The binder covers a mostly helical face of adenylate kinase from Mycoplasma mobile. Methionine, leucine and aromatic side chains make a greasy patch there, bordered by polar and charged residues and a loop with accessible backbone.

Target sequence: MIRNLIFLGAPGSGKGSTALEISTKYDIEHISTGEIFRNEIKNKTPLGLKVAEIVNDGKYVPDELTNQIVLKKLKELKQENKKFILDGYPRTLNQAMFLSSVLDEKILAVLLEVPTNLIIERLSFRRICPICKSIYHLKYNPSKKGEFCENHLENLTKIEARQDDSEESIKKRLKIYNEETKPMIDYYKKNQSLVVINSEESVKKVASLVIKKVFND

Starting minibinder, 68 residues: MKLTPKEILQIAYEKTREEMNKFYAEMDEHLREVGAKDGSEEFLKESAEKEKGFMEKFMGIQEELKKQ

Modelled complex:
């Protein structure tokens, strides 16, 4: 019934939001690679200290270190008998092949697809409160306070577009995503471990589609 | 000697990883020599195509080991 998943998707595909929606309703943990790195660094573990040093030097975190940090987390979840949704890992073919080599069960990749024109619309009209990080969309989820965040009644806070949400920046991010993610999509497709989900609908509808498609043996 | 499915994946990964590491080490040396400003997009395309070859090698090793 519940099984381990990888979520794949371009910026603006709703990947993180869909994973969160599922994990708040089902006994499955949403694993964000960024959160794992932050926790290792915060707790000053040997791996976290090494990651912090590499990032402070302006370098990439090597696949070997990333793989070790992720494997540590997956072992903890297995000991707790918990299922997971991986978000942001694997990001390279090396990471995907490593993951296959260390898991006891075949994992299923869920690709959330959205047409480029909708991604541009979703991201370019997105507004974010810089304080509470609440997300609005000028067309589909506008703030009831107009240009201000709904959560700051005493101190009006203007919701802002992200610097990298211009159409030009979005197209560059999509080009990079396509070039970096295509080998992983091909990998999971060839392993018969890829499910493609149309992610044009609301987060709740997309989460329901994922659940129906992947949790029904 | 019979290999389990997991052992097959582990062997295939290690053999493929060695070649991938060699390729990226040679690529880093090449980038340092020519500078990052020339052919960056063409270089990314070449890298992606090489990674497709590594995936095919990974799968091929698994198929060979399954036949044993």
């Amino acid at each position: 019934m519940i099984r381990n998943l990888i979520f794949l998707g371009a910026p603006g595909s709703g990947k993180g939001s869909t994973a969160l929606e599922i994990s708040t309703k089902y006994d499955i943990e949403h694993i964000s690679t960024g959160e794992i790195f932050r926790n290792e660094i915060k707790n000053k573990t040997p791996l976290g200290l090494k990651v912090a040093e590499i990032v402070n030097d302006g370098k990439y975190v090597p696949d070997e270190l990333t793989n070790q940090i992720v494997l540590k987390k997956l072992k903890e979840l297995k000991q707790e008998n918990k299922k997971f949704i991986l978000d942001g890992y694997p990001r390279t073919l090396n990471q995907a092949m490593f993951l296959s080599s260390v898991l006891d069960e075949k994992i299923l990749a869920v690709l959330l697809e959205v047409p480029t024109n909708l991604i541009i619309e979703r991201l370019s009209f997105r507004r974010i409160c810089p304080i509470c990080k609440s997300i609005y969309h000028l067309k589909y989820n506008p703030s009831k306070k107009g240009e201000f965040c709904e959560n700051h009644l005493e101190n009006l806070t203007k919701i802002e577009a992200r610097q990298d949400d211009s159409e030009e920046s979005i197209k560059k991010r999509l080009k990079i995503y396509n070039e970096e993610t295509k080998p992983m999509i091909d990998y999971y497709k060839k392993n018969q471990s890829l499910v493609v989900i149309n992610s044009e609908e609301s987060v709740k509808k997309v989460a329901s589609l994922v659940i129906k498609k992947v949790f029904n043996d | 000697m019979k290999l389990t499915p997991k052992e097959i994946l582990q062997i295939a990964y290690e053999k493929t990883r060695e070649e991938m590491n060699k390729f990226y080490a040679e690529m880093d040396e090449h980038l340092r020599e020519v500078g990052a400003k020339d052919g960056s997009e063409e270089f990314l395309k070449e890298s992606a195509e090489k990674e497709k070859g590594f995936m095919e090698k990974f799968m091929g090793i698994q198929e060979e080991l399954k036949k044993q």

All structures and binding effects here come from computer prediction, with nothing measured at the bench. Each round swaps residues in the template, the best binder so far.

Round 1 pairs Y13H with E56W. On the binder's first helix, Y13 hydrogen-bonds to target N94 and rests against N94, M97, F98 and S101. On the second, E56 forms a salt bridge with target K190. Once these swaps are introduced, predicted binding becomes far weaker, and the template stays. The binder cannot be placed reliably, perhaps because histidine fills less of the tyrosine's space.

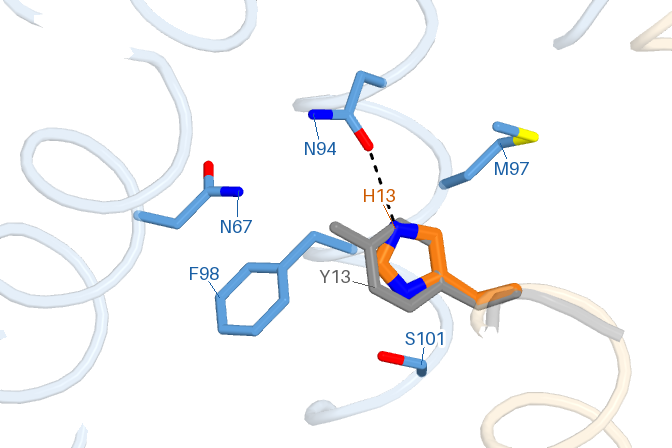
Y13H near target N94, M97 and F98, with the old side chain gray, the new one orange and target residues blue. The close-ups each come from a single predicted structure, whose polar contacts are dashed; the discussion ignores those that don't recur across predictions.

Round 2 tries Y13F, removing that tyrosine's hydroxyl, and R17E, reversing a first-helix charge that grazes target E64 and N94. Versus the template, the pair is predicted to bind worse and is dropped. No dependable pose emerges, but a lost hydrogen bond or repulsion from E64 could contribute.

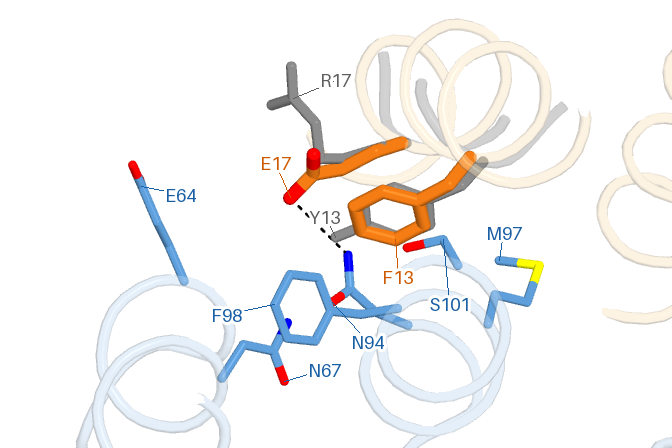
Y13F and R17E near target E64, N94 and M97.

Round 3 combines Y13M with T16Y, at neighboring first-helix positions that both touch target M97. If these swaps were made, binding would be expected to suffer badly, so neither stays. Placement is again uncertain, and a ring at 16 may be no substitute for one at 13.

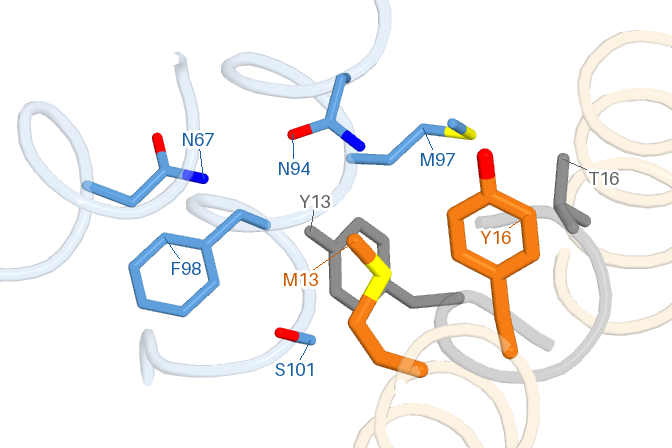
Y13M and T16Y near target N94, M97 and F98.

Round 4 makes T16L, beside target M97, and M59S, where the second helix meets target Y187 and N191. Introduced into the template, they produce a large predicted loss and are discarded. There is no trustworthy pose, though serine may be too small and polar to cover Y187.

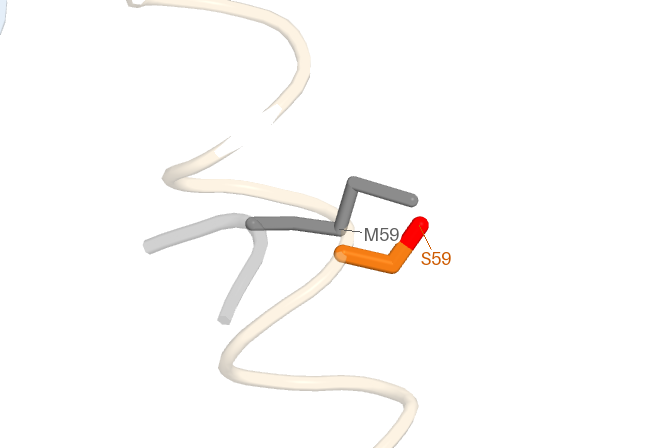
M59S, with the old binder laid onto the new pose and no target residue close enough to draw.

Round 5 brings L9R and E51Q. First-helix L9 lies against target S100 and S101, while second-helix E51 skims target L93 and P183. With both applied, predicted binding is enhanced, and this becomes the template. R9 hydrogen-bonds to the target's S100 side chain and the backbone of S100 and L103, and Q51 settles onto L93 and P183. Arginine suits exposed carbonyls, and a neutral amide should tolerate greasy neighbors better than an acid, so either may help.

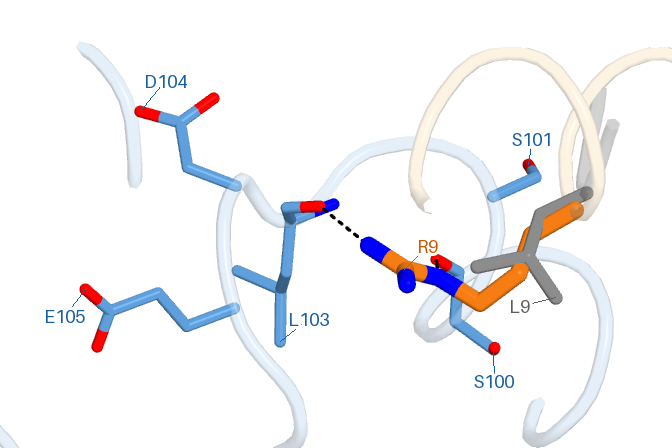
L9R near target S100, L103 and D104.

Round 6 tests M27R, at a first-helix position without steady contact, and M55W, where the second helix leans on target D186 and Y187. Once they are introduced, modelled binding is about as tight as before, and the template stands. R27 forms a salt bridge with target E180 and W55 spreads across target L93, M97, Y187 and K190. Binder Q51 loses its packing, however, possibly cancelling the gains.

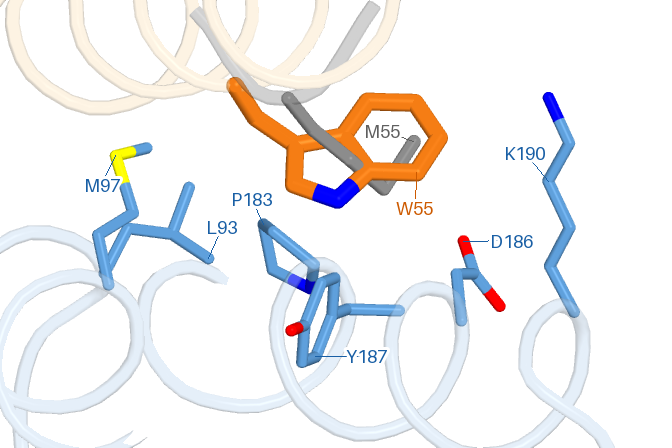
M55W near target L93, M97 and Y187.

Round 7 makes L44F and M59F on the second helix, where L44 touches target I176 and E179, and M59 touches target Y187. Versus the template, this variant is predicted to bind better and takes its place. F44 keeps only E179, while F59 covers target Y187, K190 and N191. That wider reach makes F59 the likelier contributor, though the swaps are not separated.

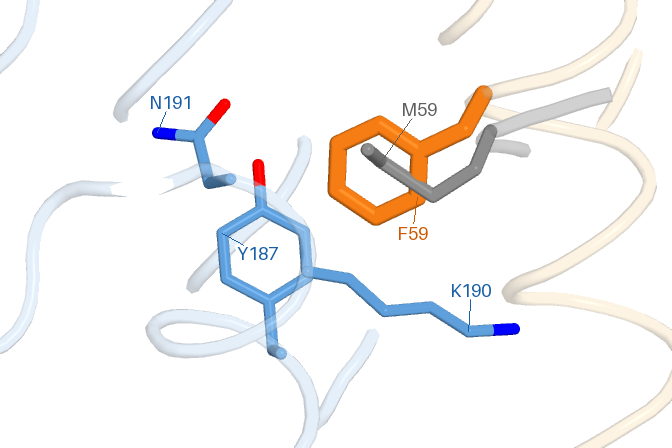
M59F near target Y187, K190 and N191.

Round 8 trades that ring for leucine, F59L, and adds N21H where the first helix brushes target N94. If these swaps were made, binding would be expected to weaken, so the template holds. H21 finds no steady partner and L59 loses target N191, suggesting that leucine covers this patch less well.

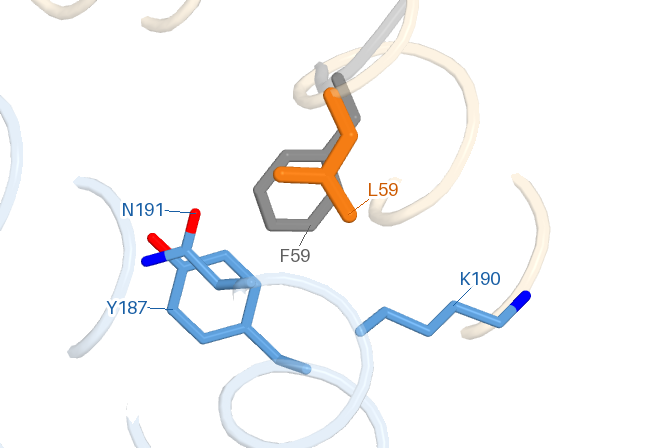
F59L near target Y187, K190 and N191.

Round 9 uses Y13L and F59Q to replace the rings lying against target M97 and Y187, respectively. Introduced into the template, they produce a large loss in computed binding and are dropped. The binder has no convincing placement, plausibly because both helices give up a broad aromatic contact.

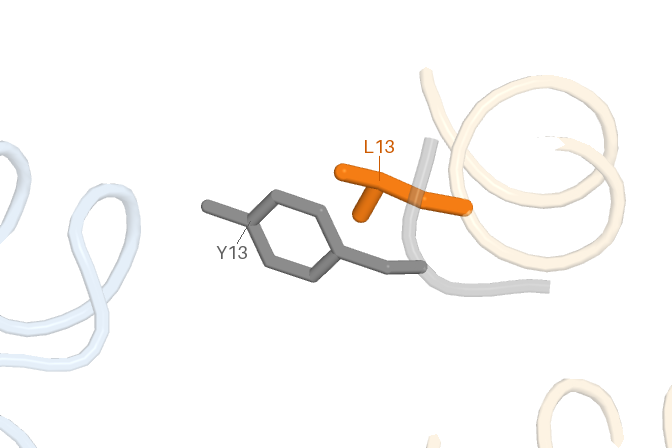
Y13L, with the old binder laid onto the new pose and no target residue within drawing range.

Round 10 tries Q10N, at a first-helix contact with target S101, and Q51W, over target L93 and P183. With both applied, predicted binding is roughly maintained, and the template is kept. The shorter N10 only grazes S101, while W51 trades L93 for target K182. Binder F54 picks up L93, which may compensate.

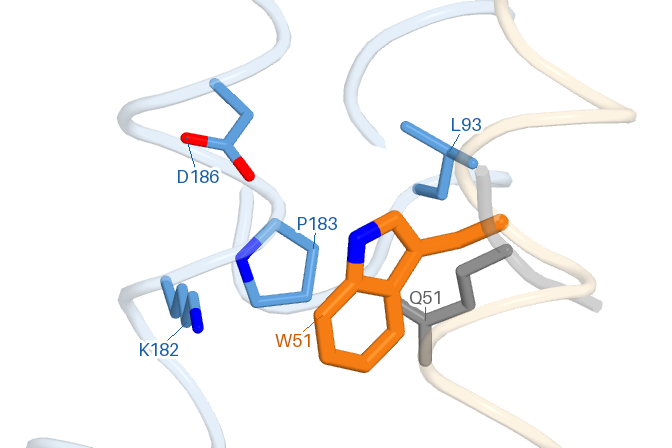
Q51W near target L93, K182 and P183.

Round 11 applies R9L and F59M. R9 is hydrogen-bonded to the backbone of target S100, L103 and D104, and F59 spans target Y187, K190 and N191. Once the swaps are in, predicted binding becomes weaker, so R9 and F59 stay. Leucine touches target S100 and S101 without those bonds, and methionine reaches only Y187. Either loss could explain the drop.

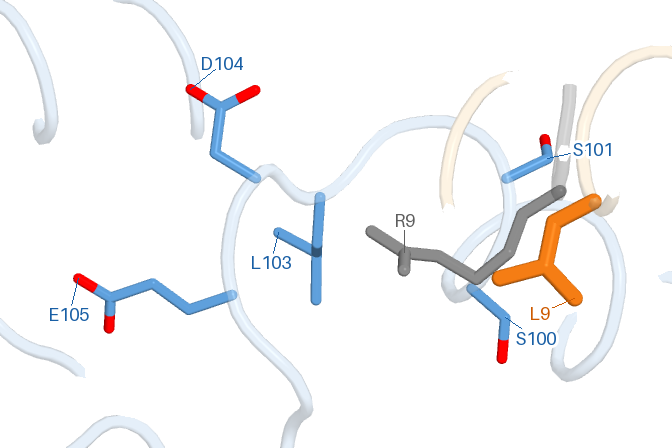
R9L near target S100, L103 and D104.

Round 12 pairs N21H with E56Q, at positions in glancing contact with target N94 and K190, respectively. Versus the template, the pair is predicted to bind about equally well and is not adopted. H21 now hydrogen-bonds to N94, while Q56 remains marginal. Since histidine seems tolerated, F59L looks the likelier cause in round 8.

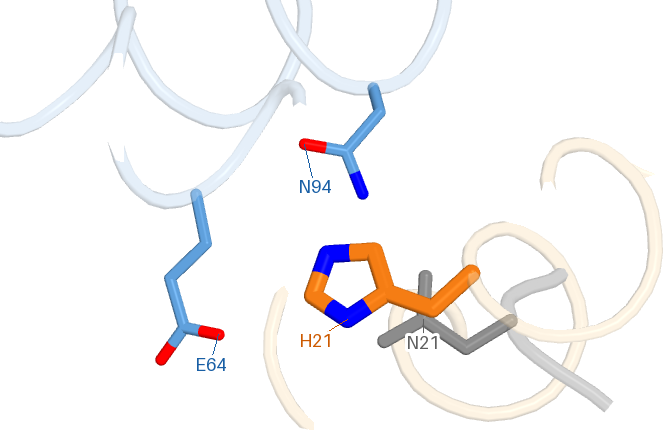
N21H near target E64 and N94.

Round 13 combines M55F and F59E. M55 touches target L93, D186, Y187 and K190, sharing the latter two with F59. If these swaps were made, binding would be severely compromised according to the prediction, so both are set aside. F55 shifts to target Y187, K190 and N191, and E59 hardly reaches N191. An acid seems a poor replacement for the ring, even with a lysine nearby.

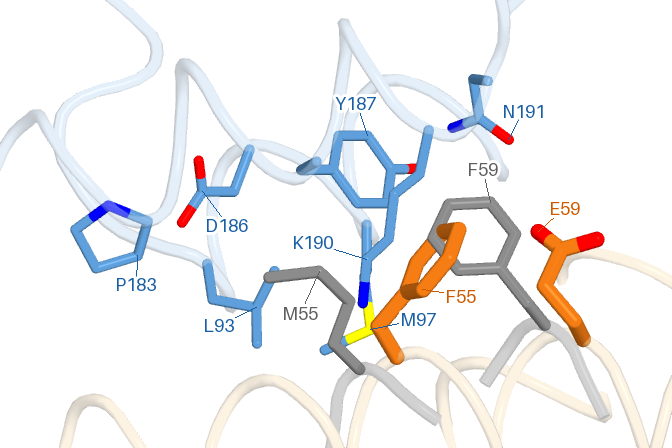
M55F and F59E near target L93, Y187, K190 and N191.

Round 14 makes K37F and G39A in the binder's loop, where neither residue has a steady target contact. Introduced together, they produce a predicted gain and join the template. F37 lies against target K172 and I176, probably extending the nonpolar interface. A39 has no lasting partner, so contacts cannot explain any part it plays.

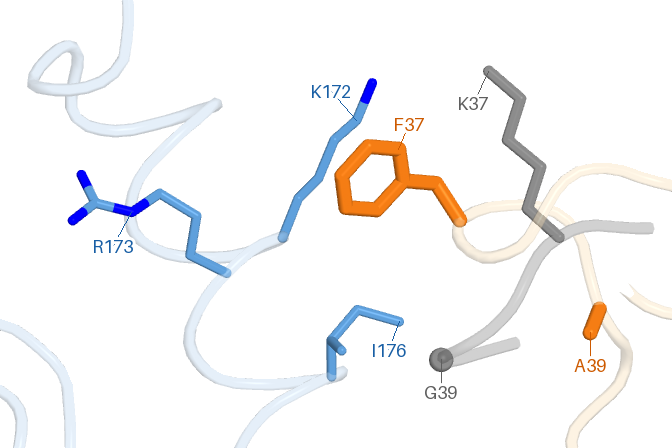
K37F and G39A near target K172, R173 and I176, with the old binder laid onto the new pose.

Round 15 tests Q51E and M55W. Both old residues touch target L93, with Q51 also on P183 and M55 on D186 and Y187. With the swaps applied, predicted binding is sharply reduced, and the template stays. Those contacts all persist and W55 adds target K190, so local packing does not explain the fall. Because round 6 tolerates W55, albeit in another template, suspicion falls on the new negative charge near target D186.

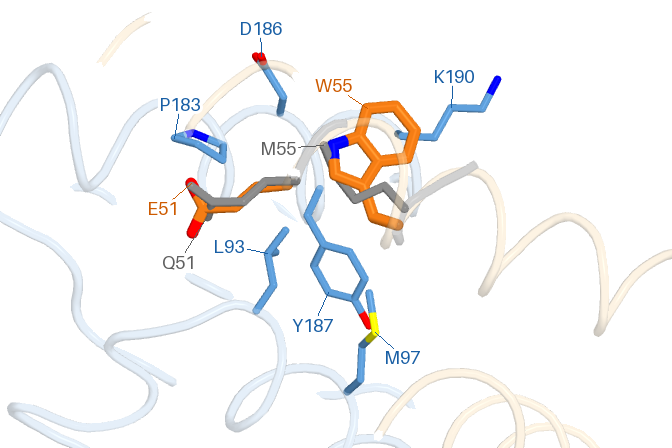
M55W and Q51E near target L93, P183 and D186.

Round 16 pairs Y13F, at the hydrogen bond to target N94, with F58L, where the second helix touches target M97 and Y187. Once they are introduced, modelled binding becomes far weaker, and neither is kept. F13 loses N94 and L58 loses Y187, so both the hydroxyl and the ring may matter.

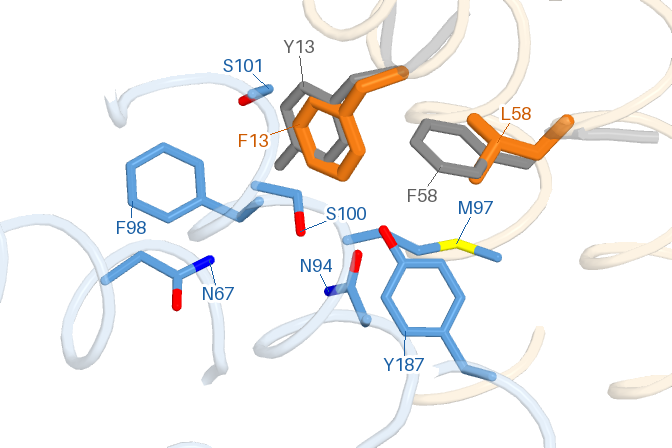
Y13F and F58L near target N94, M97 and Y187.

The best design in the series is that of round 14, carrying L9R, K37F, G39A, L44F, E51Q and M59F. It is predicted to bind far better than the start, with a confidently modelled interface.

Final sequence: MKLTPKEIRQIAYEKTREEMNKFYAEMDEHLREVGAFDASEEFFKESAEKQKGFMEKFFGIQEELKKQ

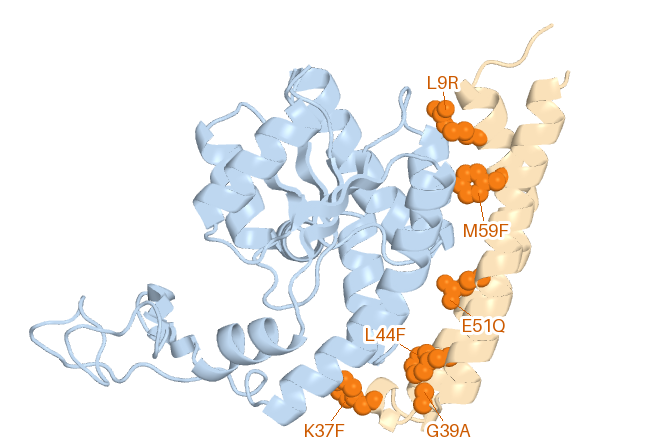
The final complex, with the target pale blue, the binder pale orange and side chains that differ from the start as orange spheres.

Against this target, the predictions favor an aromatic center: tyrosine at binder position 13 to bond with target N94 and cover M97 and F98, and phenylalanines at 58 and 59 around target Y187. Nearby, they favor arginine at 9 for the target backbone around S100 and L103, an uncharged residue at 51 over target P183, a nonpolar one such as methionine at 55, and a loop phenylalanine at 37 against target K172 and I176. Since the swaps come in pairs, each preference is an inference. The changes to avoid appear to be replacing the binder's Y13, shrinking F58, putting a smaller or polar residue at 59, and placing an acid at 51.